A phenylalanine on a loop, offering its ring as a nonpolar surface, is the most distinctive residue of this site on Trichinella dihydrofolate reductase. Nothing here rests on a binding measurement, as structures and outcomes alike are computed.

Target sequence: MAQVNIIVAICEKYGVGKNNSLPWHLSKEIQHFKKMTTSVSDPNKINAVIMGRNTWNSIPVKFRPLSGRLNIIVSSTMPQLNEEDVIVVSNWREAIEMVKHPLSEKFIETFWICGGAKLYKDVIESGLWNRLYVTWIMKEFDCDVFFSFPDKKTLKLVEDDRIPSDIQVEKGISYKYEVFENCMKRQS

Starting minibinder, 66 residues: MTLEEVIEVAADHYADFLAERDGLDEEEKEALRELLRRFIREDFPDYTGEELAGHVLPDLFIYAGP

Modelled complex:
């Protein structure tokens, strides 16, 4: 079964976005997003990234879709795009019912939930996700978008050998990675 | 695309996107555009235009969104 994982960077007080600026200015942390969302254990598989319409539109037309991944846009109003590696669905659950990339014959290994805030909330409340990959930015920023963190009683801290365990420092800002497993999701 | 073309595309796009969202006037939008150009140059100084466009900039902005 394909995994459904959530990936998010959160500053203090659970801020996830600063609407009028680039996130955190942490180039190495940003490369973590690409590394994790493109990484497959089976070279015959590919990952998918699931995002809301506003997240998709934040990427300049000339720079999208995100390379090496099936890009899935959740929108009830967008038409299908005639682009390779891009699919529009009306709700995120339609995305995870897929088993293969439409054009590549590769099975989907992991669906990565990439925001925005409404999509994060919908997925978390559903309980249908496997792991939550968090970057904790150890500084408070003036954010107007916030992450609804799951009840800690439903989480188990786990290790992933692709992730450094120590505190990272970039531009005087400390951050660390943690991975949580959703204890409420049954294994199939 | 050249490096300068990539920087201009990214800065123009993000300044327009943020200006519409936050109701910025033209002077504020231009200041934001220049800030974004400087940020990209300073934070990714060793990247080619192809590397920025294909492998860095698209992923950079995915974390910000309602």
């Amino acid at each position: 079964m394909a995994q459904v994982n959530i990936i998010v960077a959160i500053c203090e007080k659970y801020g996830v976005g600063k609407n009028n600026s680039l996130p955190w200015h942490l180039s190495k942390e940003i490369q973590h997003f690409k590394k994790m969302t493109t990484s497959v254990s089976d070279p015959n598989k590919i990952n998918a990234v699931i995002m809301g319409r506003n997240t998709w539109n934040s990427i300049p037309v000339k720079f999208r879709p995100l390379s090496g991944r099936l890009n899935i846009i959740v929108s009830s109003t967008m038409p299908q795009l005639n682009e390779e590696d891009v699919i529009v669905v009306s709700n995120w659950r339609e995305a995870i019912e897929m088993v293969k990339h439409p054009l590549s014959e590769k099975f989907i290994e992991t669906f990565w939930i990439c925001g925005g805030a409404k999509l994060y909330k919908d997925v978390i409340e559903s309980g249908l996700w496997n792991r939550l990959y968090v970057t904790w930015i150890m500084k408070e920023f003036d954010c107007d978008v916030f992450f609804s963190f799951p009840d800690k009683k439903t989480l188990k801290l786990v290790e992933d050998d692709r992730i450094p365990s120590d505190i990272q420092v970039e531009k005087g800002i400390s951050y660390k990675y943690e991975v949580f497993e959703n204890c409420m999701k049954r294994q199939s | 695309m050249t490096l300068e073309e990539v920087i201009e595309v990214a800065a123009d796009h993000y300044a327009d996107f943020l200006a519409e969202r936050d109701g910025l006037d033209e002077e504020e939008k231009e200041a934001l555009r220049e800030l974004l150009r400087r940020f990209i140059r300073e934070d990714f100084p060793d990247y080619t235009g192809e590397e920025l466009a294909g492998h860095v900039l698209p992923d950079l902005f995915i974390y910000a969104g309602p």

The first candidate carries Y14A, in helix 1 of the binder. The starting design has no reliable placement on the target, so the partners of Tyr14 are unknown. The candidate is predicted to bind worse. It has no dependable pose either, which leaves no contacts to explain the cost of removing the ring. The start remains the incumbent.

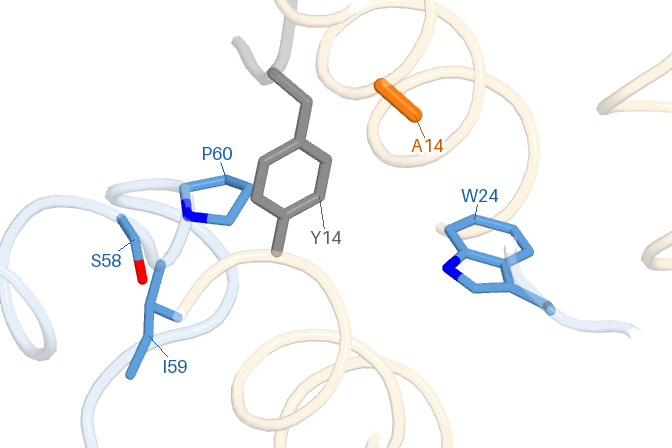
Y14A near target Trp24, Ser58, Ile59 and Pro60, with the old side chain gray, the new one orange and target residues blue. Dashes in these pictures mark polar contacts in a single prediction; the text follows the consensus of the predictions, so the two can differ.

F44H puts a smaller, more polar ring in the binder loop after helix 2, where Phe44 has no assignable contacts. Computed binding goes down. The placement stays uncertain, so the cause is unclear, and phenylalanine is kept.

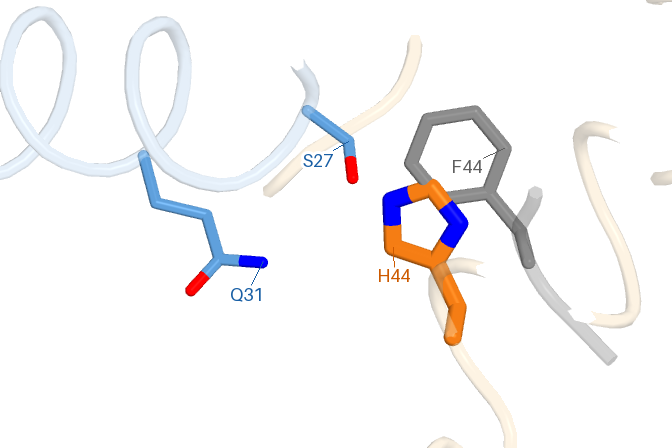
F44H beside target Ser27 and Gln31.

D43E lengthens an acidic side chain at the end of binder helix 2. What Asp43 touches is likewise undetermined. The predicted effect is negative. Keeping the charge is apparently not enough, though there is no trustworthy pose to show why.

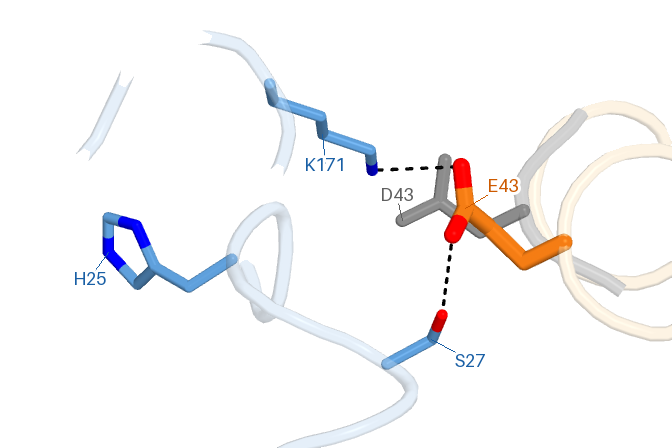
D43E with target His25, Ser27 and Lys171.

Y14N swaps the binder's Tyr14, still without known partners, for a short amide. This is expected to reduce affinity, and the pose remains unresolved. Both alanine and asparagine fall short of tyrosine, which suggests that the large ring is useful, perhaps within the binder's own fold.

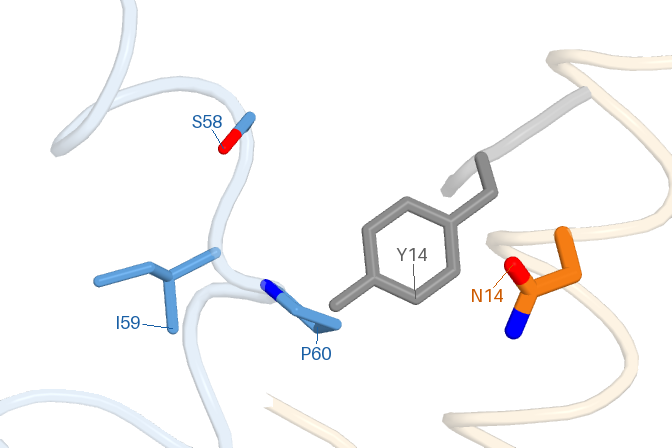
Y14N next to target Ser58, Ile59 and Pro60.

L32K places a positive charge in binder helix 2, where the contacts of Leu32 cannot be read. The modelled interaction gets far stronger, and this candidate becomes the incumbent. The binder now has a defined pose, in which Lys32 lies against target Asn20 and hydrogen bonds to its backbone. Lysine can donate to a backbone carbonyl where leucine cannot, which may help locate the binder on this polar loop.

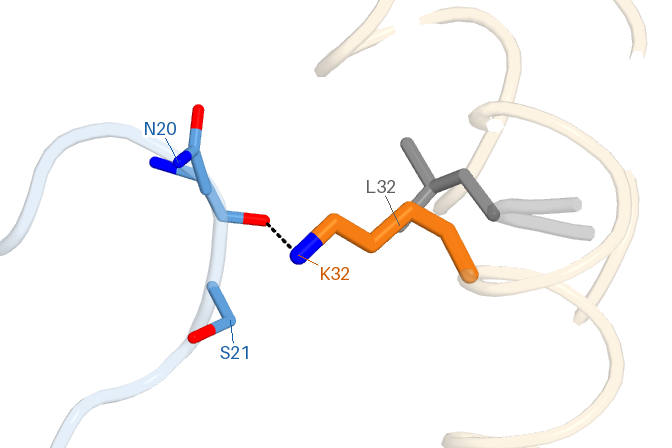
L32K alongside target Asn20 and Ser21.

G65F adds a ring to the binder's C-terminal loop, where Gly65 only grazes target Leu22. Computed binding goes up, and the change is kept. Phe65 rests against target Asn20 and Ser58, and its backbone hydrogen bonds to target Thr55. Binder Tyr63 also picks up target Trp24 and Ile30, while binder Tyr14 and Phe61 give up some contacts. The ring probably fills space that glycine leaves empty.

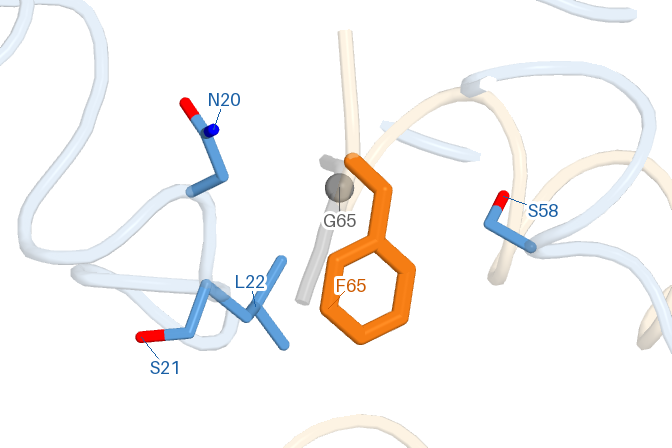
G65F among target Asn20, Ser21, Leu22 and Ser58.

Y14I/F65R replaces two aromatic residues of the binder. Tyr14 brushes target Ser21 and Leu22, while Phe65 engages target Asn20, Thr55 and Ser58. The pair is predicted to bind far worse, and the binder can no longer be placed reliably. This candidate alone cannot divide the blame, and both changes are dropped.

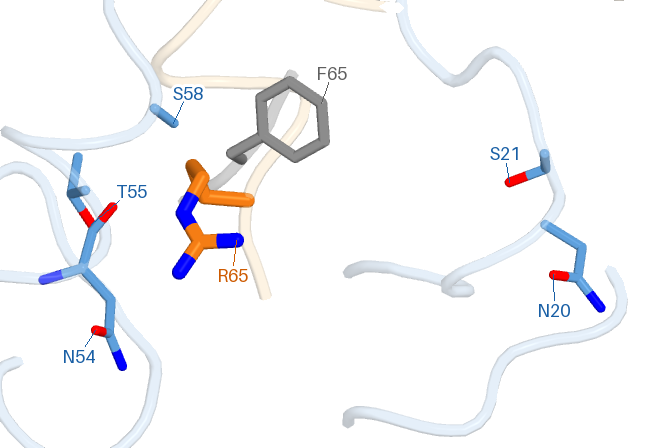
F65R with target Asn20, Ser21, Asn54, Thr55 and Ser58.

D22N/L60F alters two separate patches. Binder Asp22, in helix 1, touches target Asn19, and binder Leu60, in helix 3, sits against target Ile30. The predicted effect is positive, and both changes enter the incumbent. Asn22 keeps its contact and adds hydrogen bonds to the backbone of target Asn19 and to target Asn20. Phe60 still meets target Ile30. Nearby, binder Phe61 regains target Phe63, and binder Tyr63 trades target Trp24 for Glu29 and Phe33. The amide supplies a donor that aspartate lacks, and the ring may cover more nonpolar surface, but their contributions are not separated here.

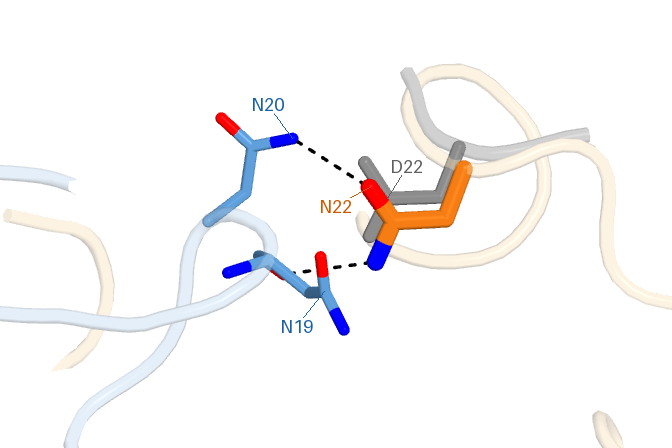
D22N beside target Asn19 and Asn20.

L18A/D59Q trims one binder side chain and neutralizes another. Leu18, in helix 1, leans on target Asn20 and Ser21. Asp59, in helix 3, lies against target Phe33 and Lys34 and forms a salt bridge with target Arg69. Computed binding drops sharply, and the defined pose is lost. Either the missing packing or the missing charge pair could be responsible. The incumbent stands.

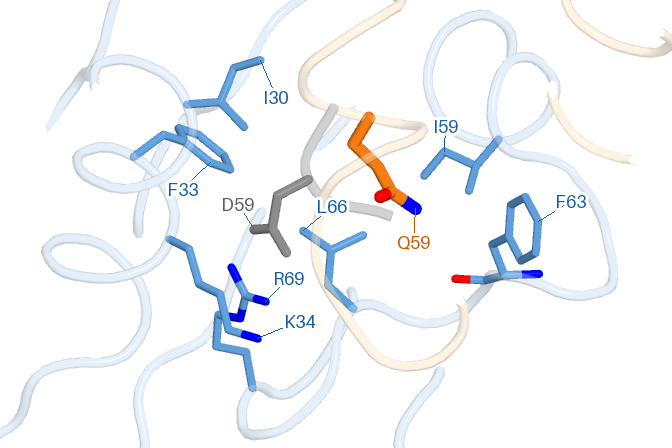
D59Q laid onto the earlier design's pose, near target Phe33, Lys34 and Arg69.

N22T changes the binder amide that hydrogen bonds to target Asn19 and Asn20. The modelled interaction gets weaker. Thr22 still touches target Asn19 but makes neither bond, and binder Pro66 loses target Val16 and Gly17. Threonine's hydroxyl probably lacks the reach of the amide, which supports a role for Asn22 in its own right.

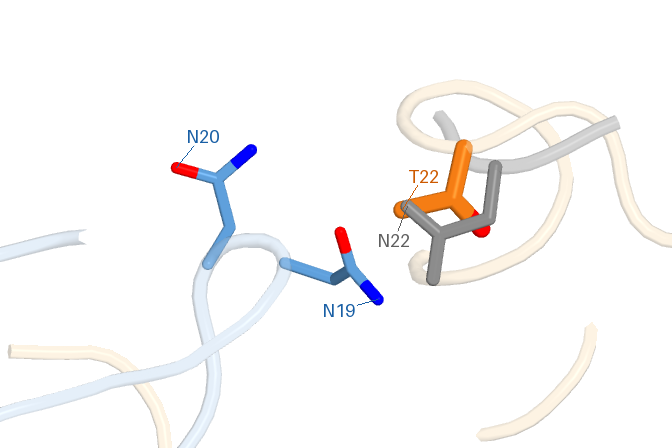
N22T next to target Asn19 and Asn20.

F60I exchanges the binder ring that covers target Ile30 for a branched aliphatic group. It is expected to reduce affinity greatly. Ile60 retains that partner, but binder Ala10 and Phe61 lose target Phe63, and binder His55 loses its hydrogen bond to target Lys34. Helix 1 picks up target Asn57 and Ile59 instead. Phe60, which is kept, may set how the whole binder sits, and isoleucine's beta branch may also suit the helix less well.

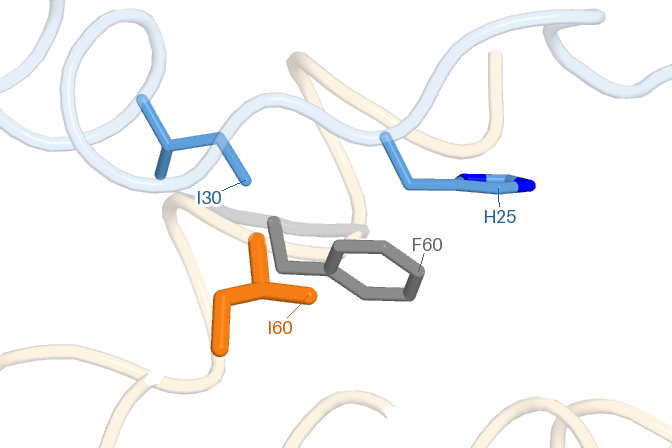
F60I with target His25 and Ile30.

Y63Q acts on binder helix 3, where Tyr63 nestles among target Ala9, Leu22, Ile30 and Phe33 and hydrogen bonds to target Glu29. The candidate is predicted to bind much worse. The binder adopts a different pose, with Gln63 against target Glu84. A flexible polar side chain is probably a poor match for the largely nonpolar pocket that tyrosine occupies.

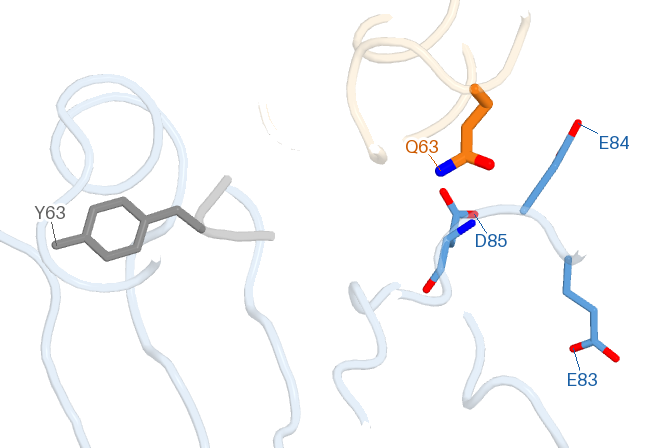
Y63Q with the old binder laid onto the new pose, near target Glu83, Glu84 and Asp85.

D59L substitutes a nonpolar side chain of similar shape for binder Asp59, the partner of target Phe33, Lys34 and Arg69. The predicted effect is strongly negative, and no reliable pose remains. With only one change, the loss belongs to this position. Neither leucine nor the earlier glutamine can form a salt bridge with the arginine, so the charge is the likely requirement.

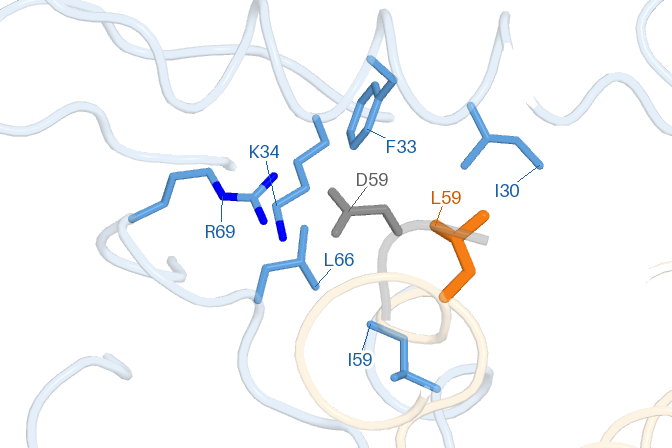
D59L laid onto the earlier design's pose, among target Ile30, Phe33, Lys34 and Arg69.

F65R now comes alone, on an incumbent whose Phe65 touches only target Ser58. Computed binding goes down. Arg65 reaches target Thr55 and Ser58 and helix 1 gains contacts, while binder Pro66 loses target Leu22. The contacts do not clearly explain the result, though partly burying a charge may be costly. The setback is milder than with Y14I/F65R, hinting that Y14I adds harm there, although the backgrounds differ.

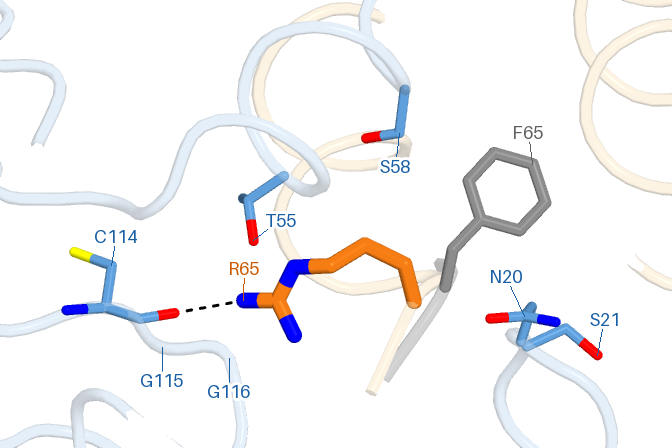
F65R near target Asn20, Ser21, Thr55, Ser58 and Cys114.

F17I/F61S changes two binder rings that face the same stretch of target. Phe17, in helix 1, touches target Ser58. Phe61, in helix 3, lies across target Ile59, Pro60 and Phe63, with a backbone hydrogen bond to target Ser58. The modelled interaction becomes far weaker, and the placement turns uncertain. Lost aromatic packing is a plausible cause, but neither change can be singled out. Both rings stay.

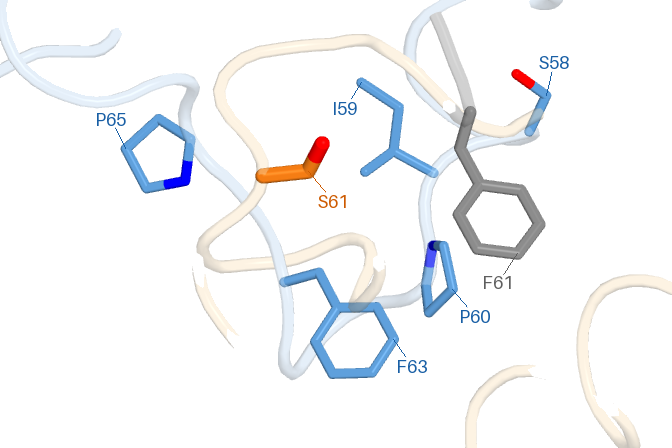
F61S laid onto the earlier design's pose, with target Ser58, Ile59, Pro60 and Phe63.

Y63L puts a smaller aliphatic group in place of binder Tyr63, which contacts target Ala9, Leu22, Ile30 and Phe33 and bonds to target Glu29. The change is expected to enhance affinity, and it is carried forward. Leu63 touches only target Ile30 and Phe33, so added contacts do not account for the gain. Taken with glutamine's result, this suggests that nonpolar character matters more than the hydrogen bond. Leucine may fit more easily, with no hydroxyl to strip of water.

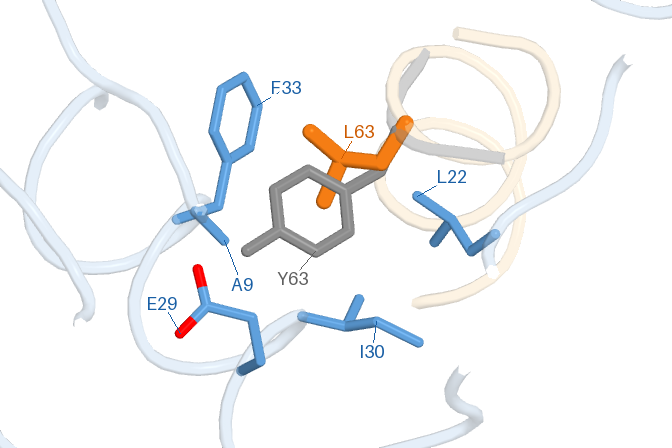
Y63L among target Ala9, Leu22, Glu29, Ile30 and Phe33.

The best design overall carries D22N/L32K/L60F/Y63L/G65F. It is predicted to bind far better than the start, with a confidently modelled interface.

Final sequence: MTLEEVIEVAADHYADFLAERNGLDEEEKEAKRELLRRFIREDFPDYTGEELAGHVLPDFFILAFP

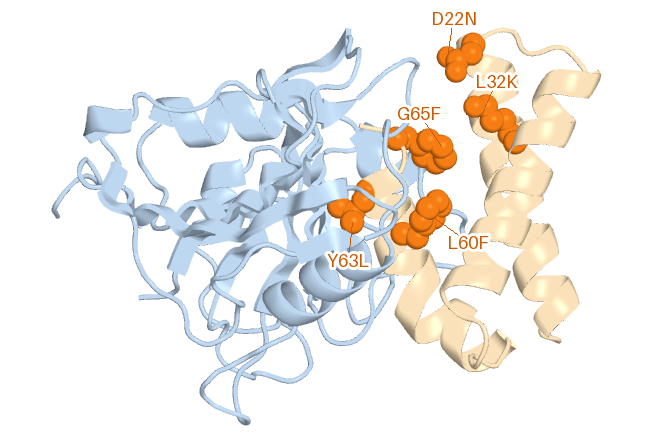
The final complex, with the target pale blue, the binder pale orange and side chains that differ from the start as orange spheres.

The predictions favor a binder whose helix 3 presents a nonpolar face with a well-placed acid. Binder Phe60 and Leu63 cover target Ile30, and Leu63 also meets target Phe33. Binder Phe61 lies on target Ile59, Pro60 and Phe63, while the untested Ile62 reaches target Phe33, Met51 and Leu66. Binder Asp59 supplies the negative charge for target Arg69.

Around that core, the predictions favor hydrogen bond donors near the target's Asn19 and Asn20: asparagine at binder position 22 and lysine at 32, although the lysine's direct contact does not persist in the final model. They also prefer phenylalanine at binder position 65 and tyrosine at 14. Binder Asp43, paired with target Lys171, and binder Phe44, against target Ser27, each outperform the one alternative tried. Binder Phe17, Leu18 and Phe61 seem worth keeping, though they are tested only in paired changes.

On the same computed evidence, the things to avoid in the binder are a neutral residue at 59, isoleucine at 60, a polar amide at 63, arginine at 65 and a shorter donor at 22.